# Covering the helical face of bS6: a nanobody design review

The binder covers a patch of two characters. Helices supply a phenylalanine-rich centre with acidic and small residues beside it, and a neighbouring loop adds a mostly basic edge. The target is the small ribosomal subunit protein bS6 from the Patescibacteria group, possibly a single domain of it. The binder is a nanobody. No experiment informs this review: the structures and the binding effects are all computational predictions.

Target sequence: MAKEKWTYRLIFELDPSFKTEDCESVFDGIKFFGKGFGITFDKPESMGTKELAYEINGFNRAGFWVMRFLLDKKKSFDAFNVFLNREKKIIRYLILKI

Starting binder: QVQLVESGGGLVRTGGSLRLSCAASGSDAIILLAKWYRQAPGLQREWIATINVYGKPKYASSVEGRFTGSRENEETVYLYLNNLEPEDTAVYYCEVSLLFGKGNYWGQGTQVTVSS

Structure prediction before any mutation:
């Protein structure tokens, strides 16, 4: 059975007032935790600051970020979803399969 | 509740060395980012080093080559102060961001005094 990896896009939203080092610490946390589940991330890309359609946790705007990642198709990322849901610095996230 | 404790300060002669410790207490505490600052009397607080979750340090030019930051484990980071000079006399503070934490945590400070 040939091993195969799936490519995903993690889109996530941060406090728009975060400075570079604050954003980098969140990226590092995502990579650190994800590595434990066999997830390999590409470097984060900014999508800019955007208005939200509705207020979330006191935010009307957010900094939008994308990190592509690879995961072995045999592995679940349910624990990674739990991590993302628990991380209070992340306003909201979405994972899309490419 | 998470508490952050700095330790390792003291009195040392010029040229001496100290190891500062910054430890987060509390269940499941994981330091995501640690920053070291110092403040001498009457001066503004100065950033001196940053240590990320992987233990990779960055330094201010004023201390690079003399100070070394490292990560002991998930809850503790060190700052090694070498070749100390009287100008290094200050209260040293760490500020940490914790995994799953919303805000940052500060310690109480640890005094470093370098005598001639």
């Amino acid at each position: 059975m040939a091993k195969e990896k799936w490519t995903y896009r993690l889109i996530f939203e941060l406090d728009p007032s975060f400075k570079t080092e604050d954003c980098e610490s969140v990226f590092d946390g995502i990579k650190f935790f994800g590595k434990g589940f066999g997830i390999t991330f590409d470097k984060p890309e900014s999508m800019g600051t955007k208005e939200l359609a509705y207020e979330i946790n006191g935010f009307n705007r957010a900094g939008f970020w994308v990190m592509r990642f690879l995961l072995d198709k045999k592995k679940s990322f349910d624990a990674f979803n739990v991590f993302l849901n628990r991380e209070k610095k992340i306003i909201r996230y979405l994972i899309l399969k490419i | 509740q998470v508490q952050l404790v700095e330790s390792g300060g003291g009195l040392v002669r010029t040229g001496g060395s100290l190891r500062l410790s910054c430890a987060a207490s509390g269940s499941d505490a994981i330091i995501l980012l640690a920053k070291w600052y110092r403040q001498a009397p009457g001066l503004q607080r100065e950033w001196i080093a940053t240590i990320n979750v992987y233990g990779k340090p960055k330094y201010a030019s004023s201390v690079e080559g003399r100070f070394t930051g490292s990560r002991e484990n998930e809850e503790t980071v060190y700052l090694y102060l070498n070749n100390l000079e009287p100008e290094d006399t200050a209260v040293y503070y760490c500020e940490v961001s914790l995994l799953f934490g919303k805000g940052n945590y500060w310690g109480q400070g640890t005094q470093v005094t370098v005598s001639s």

Residues are counted sequentially along each chain, not by an antibody numbering scheme.

On the target, the helical part of the site includes E21, D22, S25, D28, G29, K31, F32, F33, F83 and R86; the loop adds E87, K88 and K89. In the starting model, the binder's CDR1 places L32 and L33 against target S25, while K35 forms a salt bridge with target E21. In CDR2, V53 and Y54 rest on target D28 and F32. In CDR3, L99 and F100 cover target F83, K102 lies against target K88, and the backbones of L98, F100 and G101 hydrogen-bond to the loop. This starting binder is the first reference.

## Candidate 1: V53->A

This CDR2 substitution is predicted to be strongly deleterious, so the reference stays unchanged. V53 sits against target D28 and F32. With alanine there, the model cannot place the binder confidently, and no new contacts can be read. A likely reason is size: alanine keeps the nonpolar character but offers less surface to cover F32.

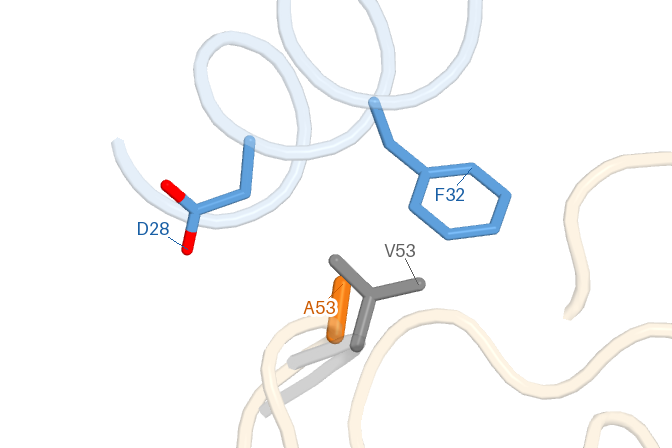
V53->A in close-up, with the old side chain gray, the new one orange, and target residues D28 and F32 blue. Each close-up shows one of several predicted models, with close polar atoms joined by dashes; a bond that most other predictions lack is treated as absent in the text.

## Candidate 2: Y54->R

Replacing Y54, V53's neighbour in CDR2, is computed to be highly unfavorable; the reference is retained. Y54 lies over target D28 and F32, and its side chain hydrogen-bonds to the backbone of F32. Arginine leaves the model without a dependable pose. It probably suffers from exchanging an aromatic ring for a flexible, charged chain beside a phenylalanine, even with the acidic D28 nearby.

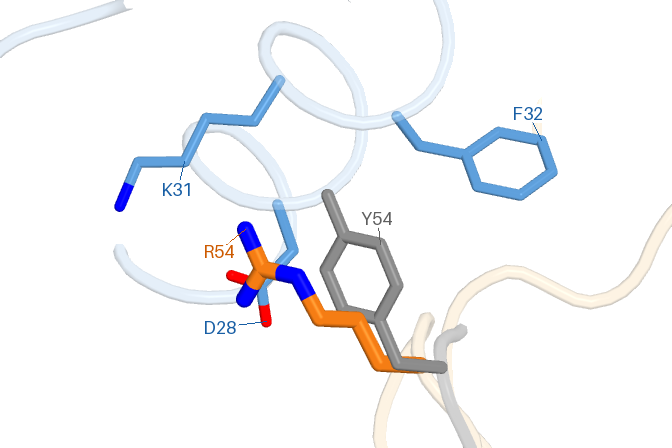
Y54->R beside target residues D28, K31 and F32.

## Candidate 3: S97->N/L99->R

With these two CDR3 substitutions, the design is much less likely to bind, by the model, and neither is kept. S97 makes only marginal contact with target K89, whereas L99 covers target F83. Neither new side chain has a trustworthy placement. Putting a positive charge where leucine met a phenylalanine is a plausible cause, but the pair was not separated, so asparagine may contribute too.

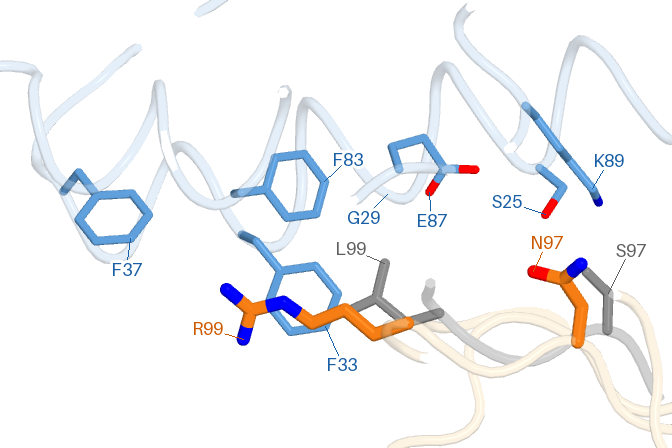
S97->N and L99->R in CDR3, near target residues S25, G29, F83 and K89.

## Candidate 4: L32->R/L99->K

This pair, one substitution in CDR1 and one in CDR3, is far inferior by the score. The starting binder remains the reference. L32 packs against target S25 and L99 against target F83; after the change, the model finds no reliable arrangement for either. Both substitutions replace a nonpolar side chain with a basic one, which may cost the interface its greasy contacts. Which of the two matters more cannot be told.

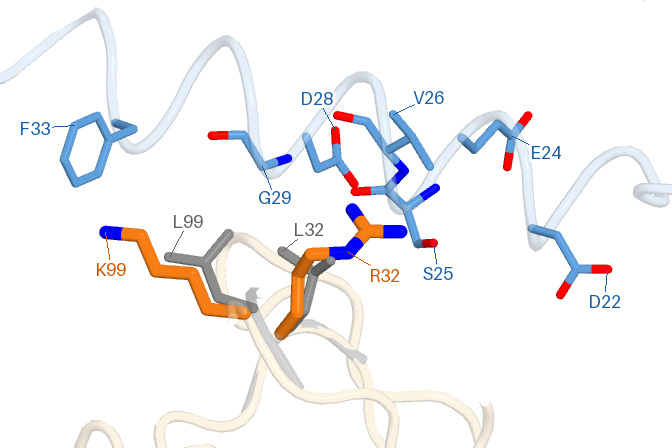
L32->R and L99->K, with target residues D22, S25, D28, G29 and F33 among those drawn.

## Candidate 5: Y54->F

Removing only the hydroxyl of Y54 is predicted to be strongly beneficial, and F54 is carried forward in a new reference. The side-chain hydrogen bond to the F32 backbone disappears. In exchange, F54 keeps its packing on target D28 and F32 and adds contact with K31. The inference is that an aromatic ring without a polar group suits this largely buried-looking, phenylalanine-lined spot better than one that carries a hydroxyl.

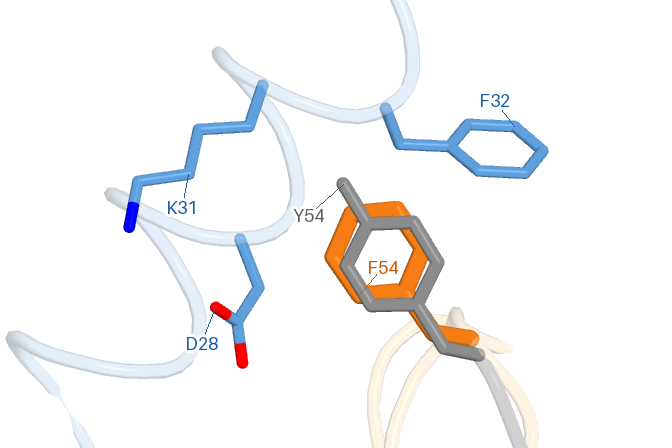
Y54->F against target residues D28, K31 and F32.

## Candidate 6: F100->Y/K102->R

Measured against the F54 reference, these two CDR3 substitutions are computed to be very unfavorable, and both are dropped. In this reference, F100 packs on target F33, F83, R86 and E87, and its backbone hydrogen-bonds to E87. K102 lies against target K88. The double variant has no pose the model trusts. K102->R preserves the positive charge, and F100->Y preserves the ring, so the contacts alone do not explain so large a loss.

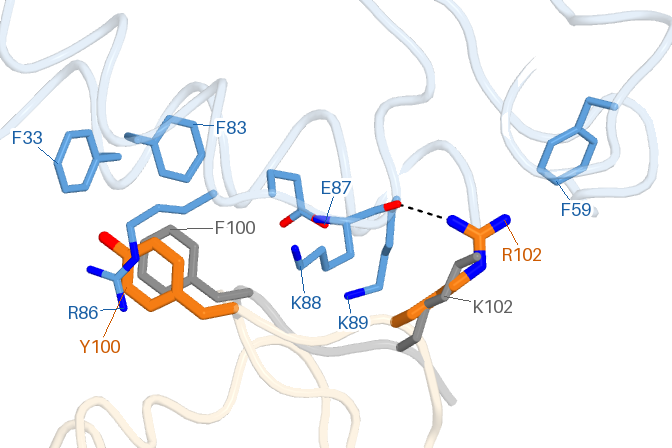
F100->Y and K102->R, with target residues F33, F83, R86, E87 and K88 among those drawn.

## Candidate 7: F100->Y

Tyrosine at position 100, now tried alone, is again predicted to be strongly deleterious; F100 stays in the reference. The starting contacts are those just described, centred on target F83 and R86, and once more the model fails to settle on a placement. This shows that the tyrosine is enough to produce a large predicted loss in this background. The added hydroxyl may be poorly accommodated among the phenylalanines, though no modelled contact confirms it.

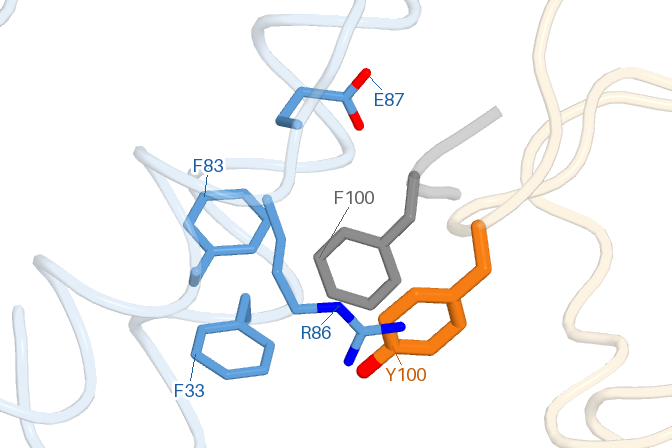
F100->Y alone, near target residues F33, F83, R86 and E87.

## Candidate 8: L32->F/F100->I

This combination of a CDR1 and a CDR3 substitution is much less likely to bind, by the model, and the reference does not move. L32 contacts target S25; F100 spans target F33, F83, R86 and E87. Neither replacement can be positioned with confidence. Isoleucine gives up the aromatic ring that met target phenylalanines, a reasonable suspect, but the bulkier phenylalanine beside the small S25 could also be responsible.

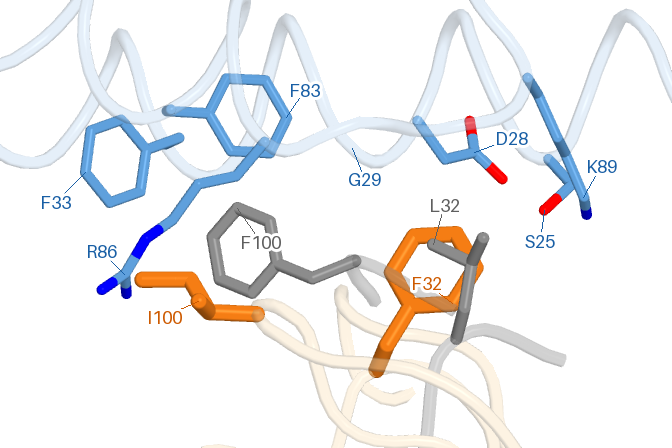
L32->F and F100->I, with target residues S25, G29, F33, F83 and R86 among those drawn.

## Candidate 9: F54->M

Methionine in place of F54 is inferior by the score, a plain loss but not a collapse, so phenylalanine is retained. This time the pose is readable. M54 still packs on target K31 and F32 but gives up D28. Methionine is nonpolar and fairly long, which may explain why part of the contact survives; it lacks the flat ring, which may explain why the modelled interaction gets weaker.

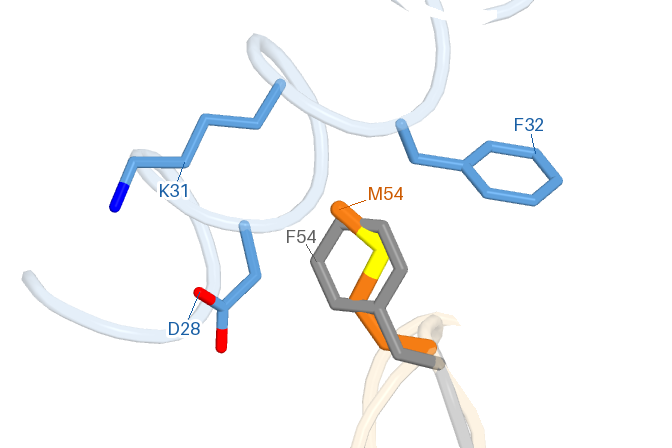
F54->M against target residues D28, K31 and F32.

## Candidate 10: L33->Y/F100->H

Together, these CDR1 and CDR3 substitutions are predicted to be severely deleterious, and the reference is unchanged. L33 had packed on target E21 and S25, and F100 on the F33, F83, R86 and E87 cluster. The model now docks the binder differently: Y33 meets target L52 and A53, while H100 meets target M47. Both residues have left the intended site. More polar side chains at both positions may weaken its hold, but the pair hides their separate effects.

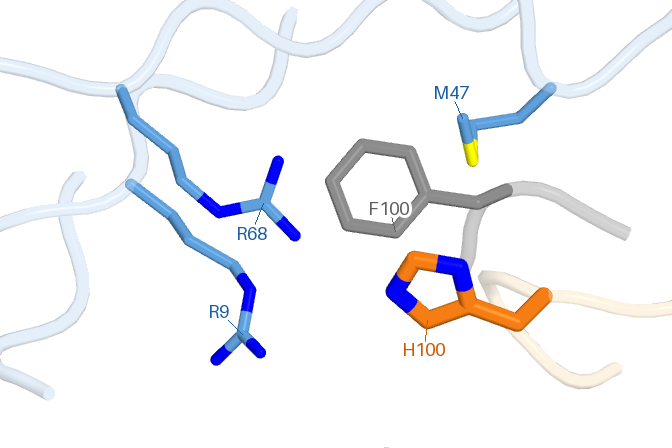
F100->H in the altered pose, with target residues R9, M47 and R68.

## Candidate 11: F54->I

Isoleucine at position 54 is computed to be highly unfavorable, and F54 remains in the reference. Where phenylalanine packs on target D28, K31 and F32, I54 only grazes F32. Isoleucine is nonpolar, so greasiness alone does not seem sufficient here. Its shorter, branched shape probably reaches less of the surface than either phenylalanine or the longer methionine.

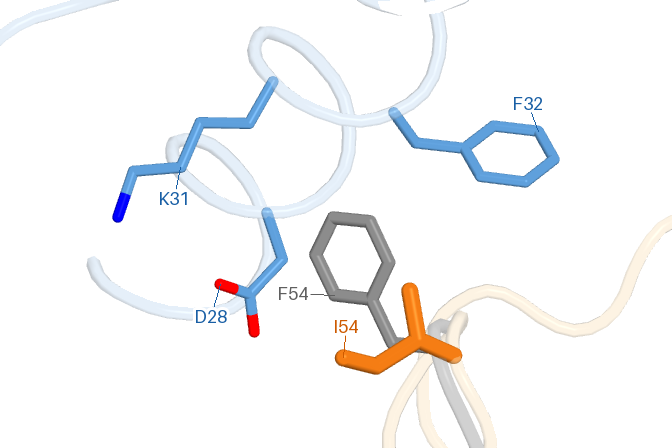
F54->I against target residues D28, K31 and F32.

## Candidate 12: V53->I/F100->V

This CDR2 and CDR3 pair is far inferior by the score, and neither substitution is adopted. V53 touches target D28 and F32; F100 covers target F33, F83, R86 and E87. The variant yields no pose firm enough to interpret. Valine at 100 removes both bulk and aromaticity, which could undercut the contact with the target phenylalanines. The effect of the slightly larger isoleucine at 53 remains unknown.

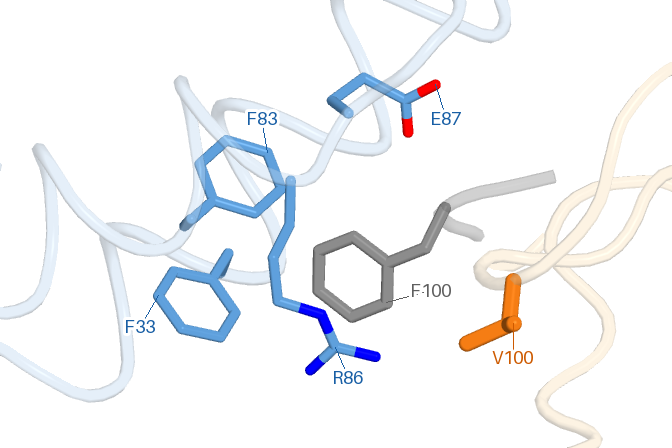
The F100->V part of the pair, near target residues F33, F83, R86 and E87.

## Candidate 13: G101->E

Glutamate at this CDR3 position is predicted to be neutral, so the reference keeps G101. The backbone hydrogen bond to target K89 is preserved, and the new side chain forms a salt bridge with target K88. Opposite charges make that pairing sensible, yet it brings no predicted gain. Perhaps an exposed salt bridge adds little here; the contacts do not settle the matter.

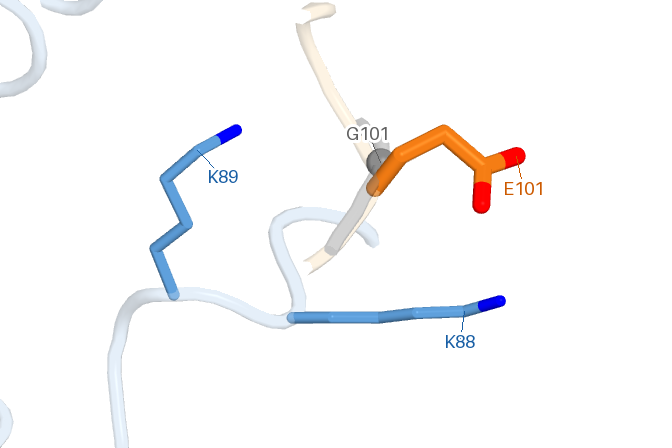
G101->E near target residues K88 and K89.

## Candidate 14: L99->M/G101->R

This CDR3 pair is predicted to be beneficial, a plain improvement, and M99 and R101 both enter the new reference. M99 continues to pack on target F83, and the backbone of R101 still hydrogen-bonds to K89. F100 loses its packing on target E87. Flexible, nonpolar methionine is compatible with the phenylalanine it faces, but the listed contacts do not account for the gain. Nor can it be assigned to one substitution, especially with R101 beside a basic loop.

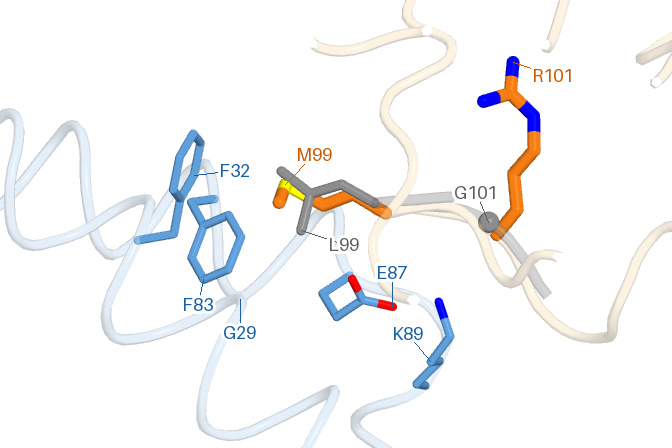
L99->M and G101->R, with target residues G29, F83, E87 and K89 among those drawn.

## Candidate 15: S97->I/F100->Y

Against the M99/R101 reference, this pair is more likely to bind, by the model, and I97 and Y100 are carried forward. I97 packs on target S25, which S97 scarcely reached. Y100 retains the packing on target F83 and R86 and the backbone hydrogen bond to E87. Elsewhere, binder E74 gains contact with target F32 and M99 with G29, while L33 loses S25. The larger nonpolar side chain at 97 may help. Tyrosine failed alone in an earlier background, so its acceptance here appears to depend on context.

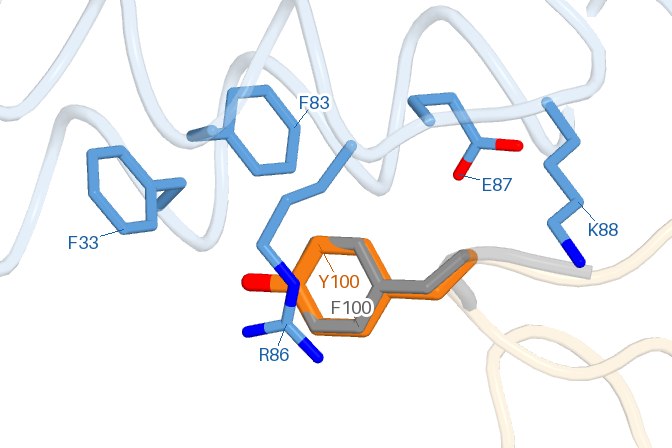
The F100->Y part of the pair, near target residues F33, F83, R86, E87 and K88.

## Candidate 16: F54->H/R101->E

The final pair is computed to be strongly unfavorable, and the reference stands. H54 finds no stable partner in place of target D28, K31 and F32. E101 keeps the backbone hydrogen bond to K89 and gains a salt bridge with target K88. L32 picks up G29, but K35 loses its packing on target E21. Because glutamate at 101 was neutral in an earlier reference, the polar histidine is the likelier culprit, though the pair was not separated.

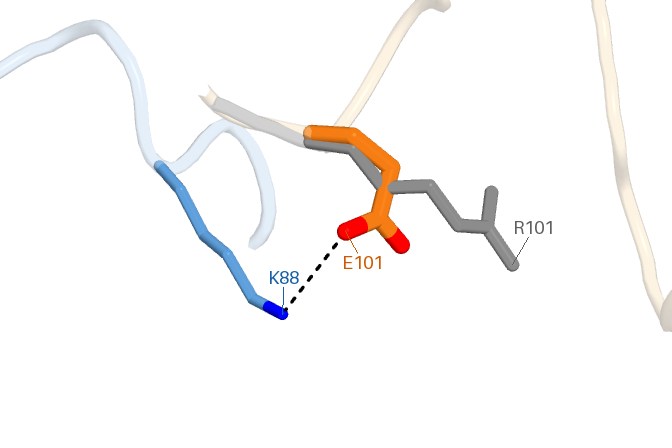
The R101->E part of the pair, near target residue K88.

## The best design

The overall best is the reference from candidate 15, which carries F54, I97, M99, Y100 and R101. It is predicted to be far superior to the starting binder, with a confidently modelled interface.

Final binder: QVQLVESGGGLVRTGGSLRLSCAASGSDAIILLAKWYRQAPGLQREWIATINVFGKPKYASSVEGRFTGSRENEETVYLYLNNLEPEDTAVYYCEVILMYRKGNYWGQGTQVTVSS

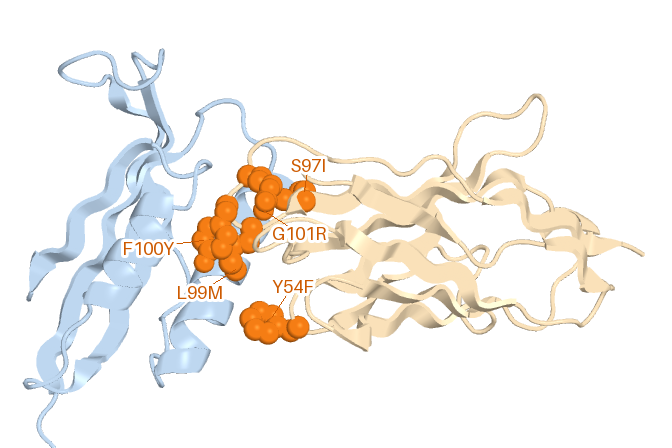
The whole final complex, target pale blue and binder pale orange, with the side chains that differ from the start shown as orange spheres.

## What this target wants from a binder

The predictions favor an aromatic, nonpolar side chain at binder position 54, over target D28, K31 and F32. Phenylalanine outranks tyrosine and methionine there, and isoleucine and arginine fare badly; histidine does too, though only in a pair. Next to it, valine at 53 is favored over alanine, while isoleucine was never isolated.

Opposite target F83, position 99 appears to want a nonpolar side chain: leucine and methionine both appear in references, while arginine and lysine appear only in failing pairs. Position 100 favors an aromatic ring, but the choice between phenylalanine and tyrosine depends on the surrounding sequence, so it is worth retesting after other changes. Isoleucine at 97 is promising beside target S25, with its separate contribution unproven.

Position 101 tolerates variety, presumably because its constant link to target K89 comes from the backbone. An added salt bridge to K88 there is no assured gain. In CDR1, keeping K35 opposite target E21 is sensible on charge grounds, though K35 was never varied. L32 and L33 changed only within losing pairs, so leaving them alone is caution, not a demonstrated rule.

Above all, the predictions advise against trading nonpolar cover over the target's phenylalanines for charge or lost bulk.